# Redesigning a minibinder against a Rap-GAP domain

The surface covered by this minibinder is a stretch of β-strands and the loops around them, on a Rap-GAP domain-containing protein from Mortierellaceae fungi. Mostly hydrophobic side chains lie along the strands, with charged ones at the margins.

The target sequence: MRACQHPDLVKELVHIEERQIVRSHKIGVIHLFSDQTTEQQALANETVSPAFSEFLHWLGDPVRLQGWQGYRGGLDVKGDTTGKESFVASWRSNQIMFHCASLIPFNPRDRQQIERRRFIGNDIVVIVFQEGDGEVDLSTIRSKQTHIVCIVRPQPEHTAYRIAIAAKEGISNFAPFDFPSLFERTRESRDLLLWKLINGERAAYRAEAFANQILRTREALLQEVIERCGGYSELKRYNA

The 65-residue starting binder: MRRRSSSENRYHILVLGRELATPISNLEFRFLDDDDDDDTFSVLLRNSDTGEVIIITVDDSDRRR

Co-folded model of the target and the binder:
Amino acid sequence: MRACQHPDLVKELVHIEERQIVRSHKIGVIHLFSDQTTEQQALANETVSPAFSEFLHWLGDPVRLQGWQGYRGGLDVKGDTTGKESFVASWRSNQIMFHCASLIPFNPRDRQQIERRRFIGNDIVVIVFQEGDGEVDLSTIRSKQTHIVCIVRPQPEHTAYRIAIAAKEGISNFAPFDFPSLFERTRESRDLLLWKLINGERAAYRAEAFANQILRTREALLQEVIERCGGYSELKRYNA
Amino acid sequence: MRRRSSSENRYHILVLGRELATPISNLEFRFLDDDDDDDTFSVLLRNSDTGEVIIITVDDSDRRR
């Protein structure tokens, strides 16, 4: 950035920072039935179990997408092409639109469910609701955008969830640090979870930006070595 | 041949707001309940390529509500 001698520079920088505060969030939600362990299985589900429905109603509020006037997270609010309903939440001026894969239309002609993957695969935070005892296979979540995976297991016949968060390497722990593993179905516990996930998304953005700076520095250093060791190189290609 | 790179999708687990293990590639995750008991539970972390397993017991009894 070039230095600016304009008298209002500080004011302009404050405006830029204020505009960078993210207050609208999209979060993926996928459902693993008792015998499922993979993202592909979750994306192929055509129904919502009673336990998953109960979880969604604790997590957020159901809304009719057609005519929805809040943050839509890329969902269709006019013609139902991404489903008729989804769930939303708000916490301290943050708006969240959940991308509930099971509520995005299933395409029986598409084994990959590309339309569902288009939403889930662009979410930095994905919630995995696991009804069963299987081992959730995080390696099947292949999108490079996914950085935070929130694994939720309902406790049998209880009003509580066991929750763990998996974060990609490079993402440091983030507030709130006093974060339980057992969540009773209260508004307060829901808000605590949302706070944690929103901060996880922000931590992922910071980690990605830092990683990009390191790559640019390494490219510059490599270019300098090549020039000192034998002359110009056309090796400098953009890898991103 | 493009292997599903273990270095691209390494995860570490956060429970109680603390990291439970170093990042694990090809991670399979399972809650090992539990828990008749108060606030203790265990988690199983598996690297599906090597078969290595780590089991961590978590004591949630001191958390404030």

The binder's first strand paired with the backbone at target Ile165, Ala167 and Glu169, and its second with target Val136 and Leu138. Each step changed the best design so far, called the reference, and was compared with it. Nothing was tested in a lab, so all structures and outcomes here are computed predictions.

## Step 1: Tyr11→Trp

With Tyr11→Trp, predicted binding was stronger. In the binder's first strand, tyrosine had rested against target Leu138, Val149, Ala166, Ala167 and Lys168. Tryptophan kept these neighbours and reached His147, suggesting that its larger ring covered this largely nonpolar patch better. Although binder Leu16 lost a backbone hydrogen bond to target Phe179, the variant became the reference.

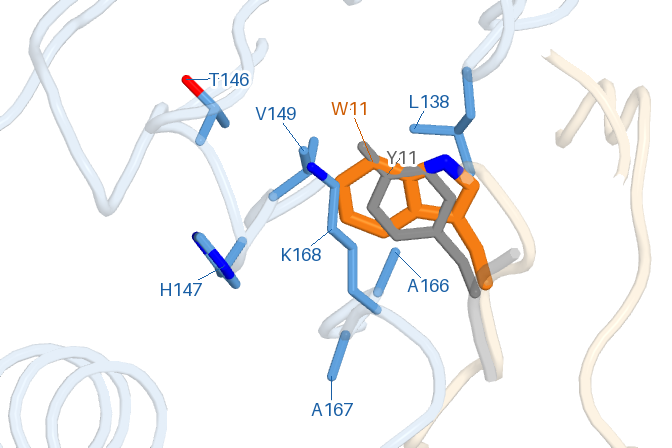
Tyr11→Trp near Leu138, His147, Val149 and Lys168, with the old side chain gray, the new one orange and target residues blue. Each close-up shows one of several predicted models, with close polar atoms joined by dashes; the text follows the consensus of the predictions, so the two can differ.

## Step 2: Asp33→Ala, Phe41→Leu and Arg46→Lys

Together, Asp33→Ala, Phe41→Leu and Arg46→Lys came out far behind in the prediction, with no reliable placement of the binder. Loop residue Asp33 had formed a salt bridge with target Arg153. In the binder's third strand, Phe41 had touched target Arg162 and Ser181, and Arg46 had paired with target Glu135. Alanine cannot form a salt bridge and the other replacements are smaller, but their effects could not be separated.

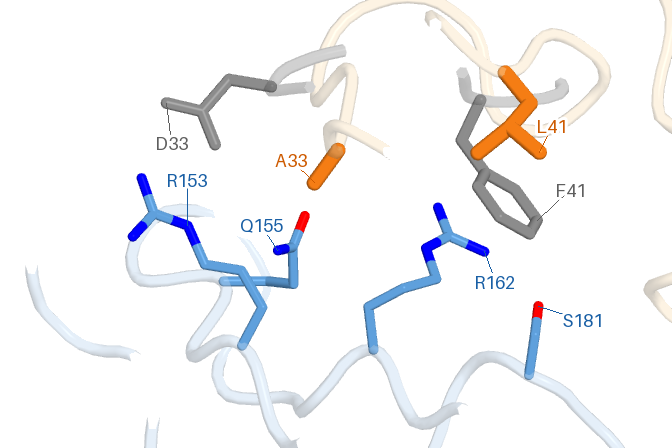
Phe41→Leu and Asp33→Ala laid onto the reference pose, near target Arg153, Arg162 and Ser181.

## Step 3: Leu14→Ala

Predicted binding was much weaker with Leu14→Ala, and the model could not settle on a complex. From the binder's first strand, leucine had hydrogen-bonded to the backbone of target Ile165 and lain against Ile165, Asn173 and Phe174. Alanine can offer the same backbone bond, so the likely cost was lost hydrophobic packing.

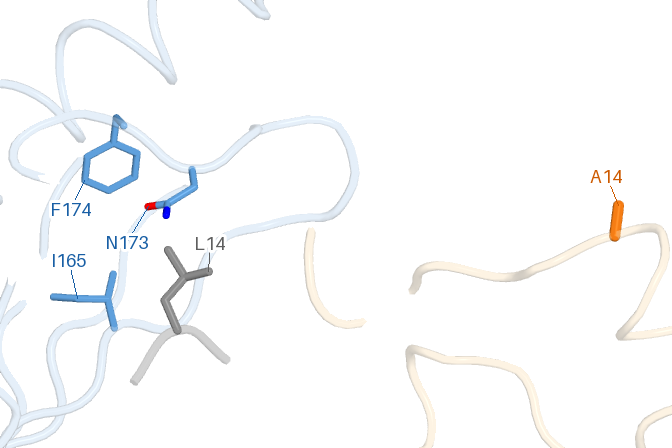
Leu14→Ala laid onto the reference pose, beside target Ile165, Asn173 and Phe174.

## Step 4: Glu28→Arg and Phe31→Leu

The pair Glu28→Arg and Phe31→Leu, both in the binder's second strand, came out behind in the prediction. Glu28 had sat near target Glu135 and Asp137, which share its charge, whereas arginine made a salt bridge to Asp137. Phe31 had spanned target Ile151, Arg153, Arg162, Ile163 and Ala164. Leucine retained only the arginines, adding a hydrogen bond from its backbone to Arg153. The lost packing may have outweighed the better charge match.

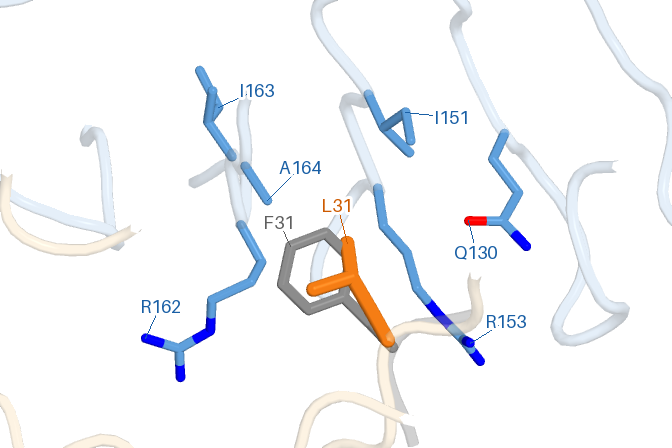
Phe31→Leu among target Ile151, Arg153, Arg162, Ile163 and Ala164.

## Step 5: Phe31→Val

On its own, Phe31→Val made predicted binding far weaker and left the pose uncertain. Valine is hydrophobic and suits a strand, but it was probably too short to span the hydrophobic residues and arginine side chains that the target presented to the ring.

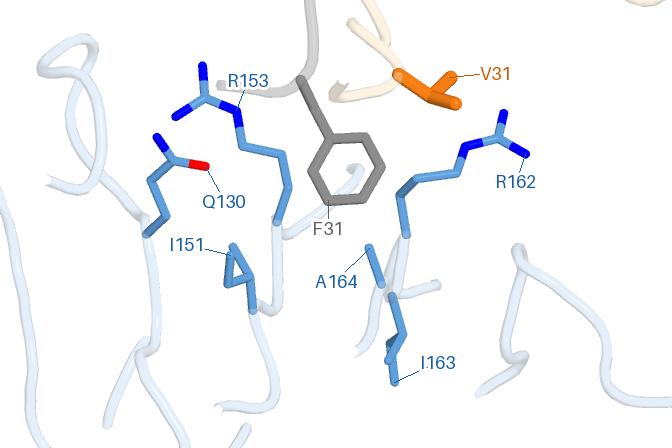
Phe31→Val laid onto the reference pose, facing target Ile151, Arg153, Arg162 and Ala164.

## Step 6: Asp38→Pro and Asp60→Glu

Combining Asp38→Pro with Asp60→Glu gave stronger predicted binding. In the binder's helix, Asp60 had only grazed target Arg162 and Ser181. Glutamate, one carbon longer, formed a salt bridge with the former and a hydrogen bond with the latter. In a binder loop, Asp38 had brushed Arg162, while proline made no lasting contact. The added reach is a plausible explanation, though proline may also have stiffened the loop. Both changes were kept.

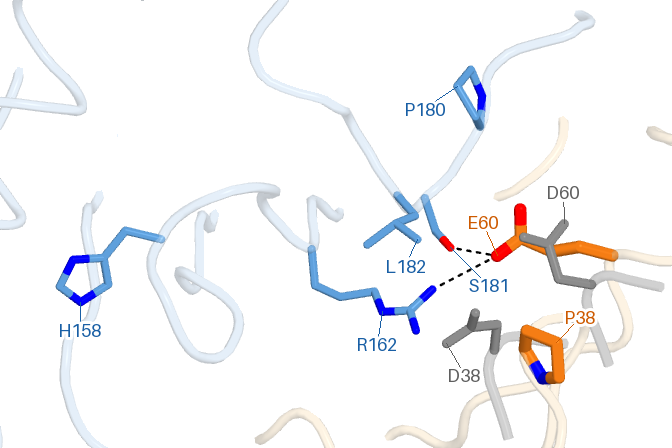
Asp60→Glu and Asp38→Pro, with target Arg162, Pro180 and Ser181.

## Step 7: Ser5→Asp and Arg30→Ala

The variant with Ser5→Asp and Arg30→Ala fell far behind in the prediction and had no trustworthy pose. Loop residue Ser5 had scarcely met target Lys144. Arg30, in the binder's second strand, had hydrogen-bonded to the backbone of target Asp133 and lain along Gly134 and Glu135. Removing a positive side chain from this acidic loop seems the likelier cause, but it was not tested alone.

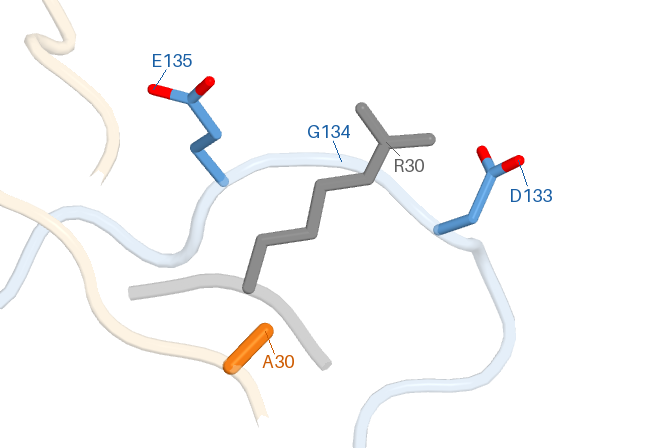
Arg30→Ala laid onto the reference pose, beside target Asp133, Gly134 and Glu135.

## Step 8: Leu14→Ile

Leu14→Ile came out ahead in the prediction and was carried forward. Isoleucine preserved the backbone bond to target Ile165 and the packing against Ile165 and Phe174, though not Asn173 in this model. Binder Leu16 also regained contact with target Ser181. These small shifts do not clearly explain the gain. Possibly isoleucine's β-branched shape favored the strand while supplying the same bulk as leucine.

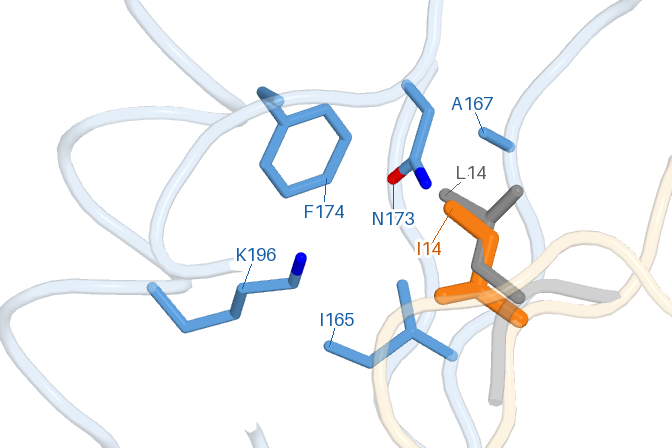
Leu14→Ile near target Ile165, Asn173 and Phe174.

## Step 9: Ser7→Pro, Ile13→Val and Glu28→Val

Predicted binding was stronger with Ser7→Pro, Ile13→Val and Glu28→Val. Val28 lay against target Glu135 and Asp137 without glutamate's like charge, which may have relieved repulsion. The others loosened contacts: Pro7 gave up serine's faint touch on target Ser139, and first-strand Val13 only skimmed target Ala166, where isoleucine had packed. Elsewhere, binder Trp11 reached target Thr146 and binder Asn26 reached Ser139. No single change could be credited, and all three entered the reference.

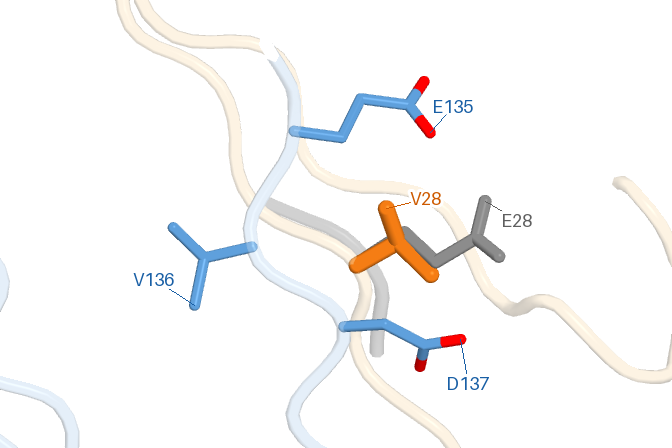
Glu28→Val beside target Glu135, Val136 and Asp137.

## Step 10: Asp35→Glu and Val58→Phe

Asp35→Glu and Val58→Phe left predicted binding about the same. Neither the binder's loop position 35 nor its fourth-strand position 58 held a persistent target contact, before or after. A few contacts elsewhere dropped away with little apparent cost, and the reference stayed.

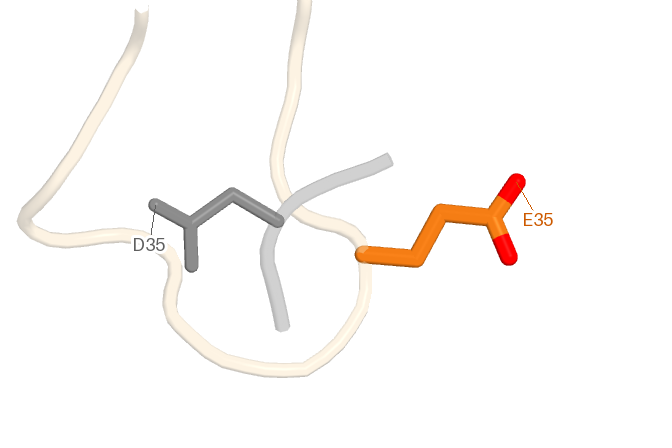
Asp35→Glu with the old binder laid onto the new pose, and no target residue close enough to draw.

## Step 11: Ile14→Phe, Leu27→Asn and Phe29→Leu

With Ile14→Phe, Leu27→Asn and Phe29→Leu, the design finished far behind in the prediction. All three positions kept their backbone bonds to the target. Phe14 gained target Ile165 and Ala167 as packing partners but lost Phe174, while binder His12 lost its packing on Ala167 and its bond to target Ile171. In the second strand, Asn27 picked up target Ser139, and Leu29 kept Ile151 but no longer reached Ala164. Crowding at 14 and underfilling at 29 could both have contributed.

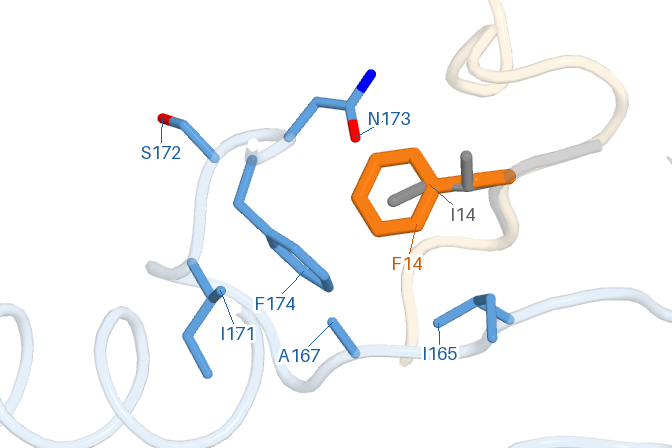
Ile14→Phe among target Ile165, Ala167, Ile171, Asn173 and Phe174.

## Step 12: Arg63→Ile

Predicted binding became much weaker with Arg63→Ile. From the binder's helix, arginine had made a salt bridge with target Asp178 and rested on Pro180. The shorter, uncharged isoleucine held neither contact, and the pose shifted. This suggests that the arginine helped anchor the binder at this edge.

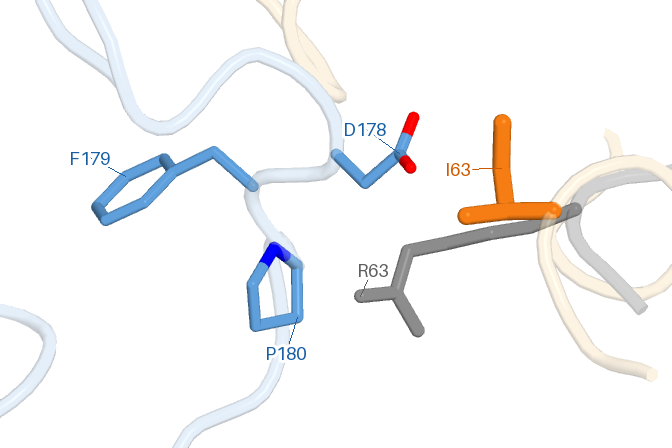
Arg63→Ile near target Asp178, Phe179 and Pro180.

## Step 13: Glu19→Val

Glu19→Val came out level with the reference in the prediction and was not kept. The glutamate, in a binder loop, had made no consistent target contact, while valine touched target Asn173. A small nonpolar group against a polar side chain apparently added little.

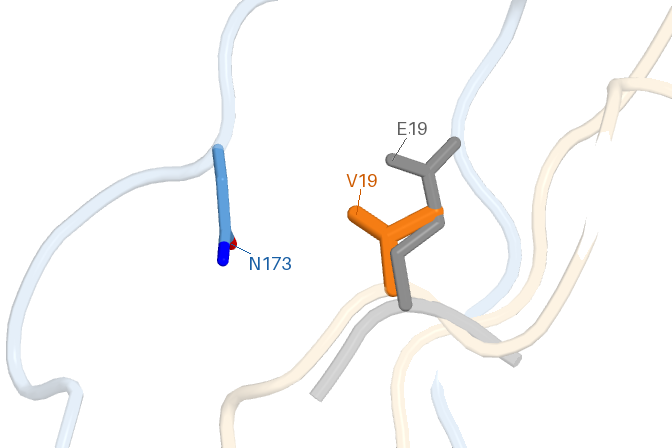
Glu19→Val beside target Asn173.

## Step 14: Asn9→Tyr, Ile14→Tyr and Phe31→Arg

Introducing Asn9→Tyr, Ile14→Tyr and Phe31→Arg gave far weaker predicted binding, with no dependable pose. Loop residue Asn9 had only brushed target Ser139, Ile141 and Lys168. Tyrosine at 14 brought a bulky ring to the site by target Phe174, and arginine at 31 put a positive charge where the ring had met target Arg153 and Arg162. Either could have disrupted the interface.

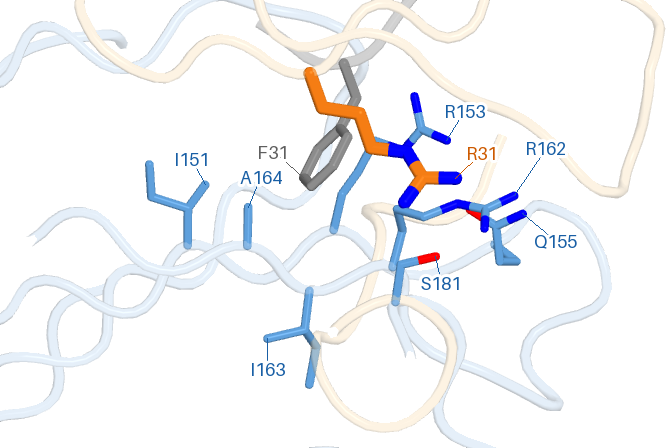
Phe31→Arg laid onto the reference pose, near target Ile151, Arg153 and Arg162.

## Step 15: Ser48→Lys

Predicted binding was essentially unchanged by Ser48→Lys. Serine had just grazed target Ser139 from a binder loop, whereas lysine hydrogen-bonded to it and formed a salt bridge with target Asp137. Exposed charge pairs compete with water, which may be why they brought no gain here. The reference kept serine.

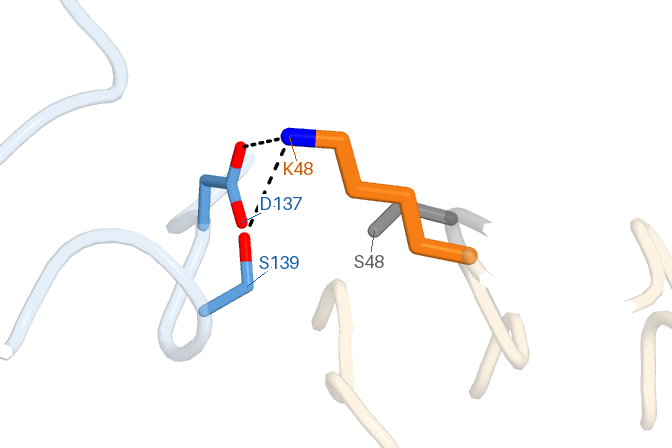
Ser48→Lys with target Asp137 and Ser139.

## Step 16: Val13→Phe and Ile14→Leu

Val13→Phe with Ile14→Leu came out behind in the prediction. Phe13 pressed against target Ile151, Ile165 and Ala166, making fuller contact than valine had. Leu14 kept the backbone bond and added target Ala167 to Asn173 and Phe174. The extra contacts do not explain the decline, but undoing the favorable change from step 8 may account for some of it.

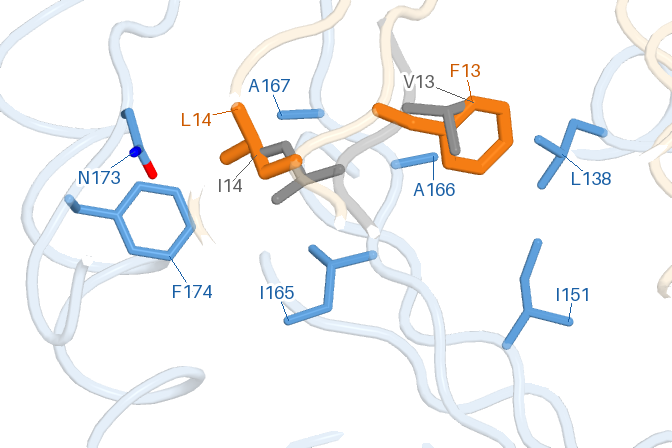
Val13→Phe and Ile14→Leu near target Ile151, Ile165, Ala166 and Phe174.

## Step 17: Phe41→Met

Phe41→Met made no real difference to predicted binding and was not adopted. Methionine lay against target Arg162 and Ser181 as phenylalanine had, suggesting that a ring was unnecessary here. Meanwhile, Arg162 traded its salt bridge with binder Glu60 for one with binder Asp33.

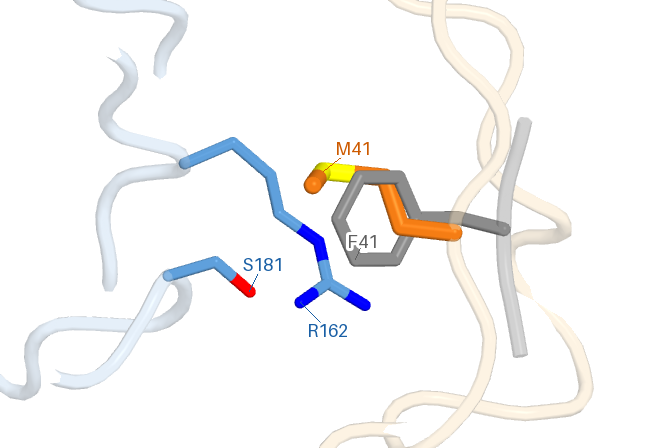
Phe41→Met against target Arg162 and Ser181.

## Step 18: Pro23→His

Pro23→His landed far behind in the prediction, and the binder's position became uncertain. Proline had rested on target Glu169 from the loop between the binder's first two strands. That contact hardly explains so large a drop, and proline's rigidity may have helped shape the loop.

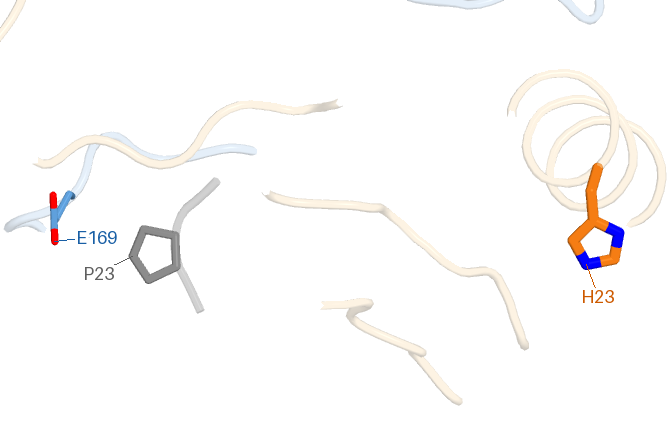
Pro23→His laid onto the reference pose, beside target Glu169.

## The final design

The best design overall came from step 9 and carried Ser7→Pro, Tyr11→Trp, Ile13→Val, Leu14→Ile, Glu28→Val, Asp38→Pro and Asp60→Glu. Its interface was confidently modelled, and its predicted binding was far stronger than the starting design's.

The final sequence: MRRRSSPENRWHVIVLGRELATPISNLVFRFLDDDDDPDTFSVLLRNSDTGEVIIITVDESDRRR

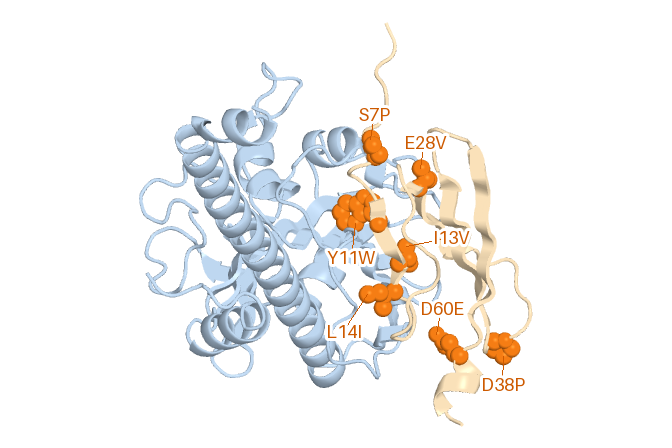
The final complex, with the target pale blue, the binder pale orange and side chains that differ from the start as orange spheres.

## What this target wants

The predictions favor a binder that pairs its backbone with both exposed stretches, at target Val136 and Leu138 and from Ile165 to Glu169, and fits hydrophobic side chains alongside. Binder position 11 did best with tryptophan over target Leu138 and Val149, position 14 with isoleucine by target Phe174, and position 31 with phenylalanine against target Arg153 to one side and Arg162 through Ala164. Phe29 also sat on this surface, though it was never changed alone.

At the margins, the predictions favor arginine at binder position 63 for target Asp178 and proline at 23. Evidence from combined changes, and therefore less certain, supports Glu60 for target Arg162, Arg30 along the acidic loop, and an uncharged residue at 28.

The changes to avoid, by these predictions, are shrinking 14 or 31, removing Arg63 or Pro23, and probably placing a ring at 14 or a positive charge at 31. New peripheral contacts from binder positions 19 and 48 brought no predicted gain.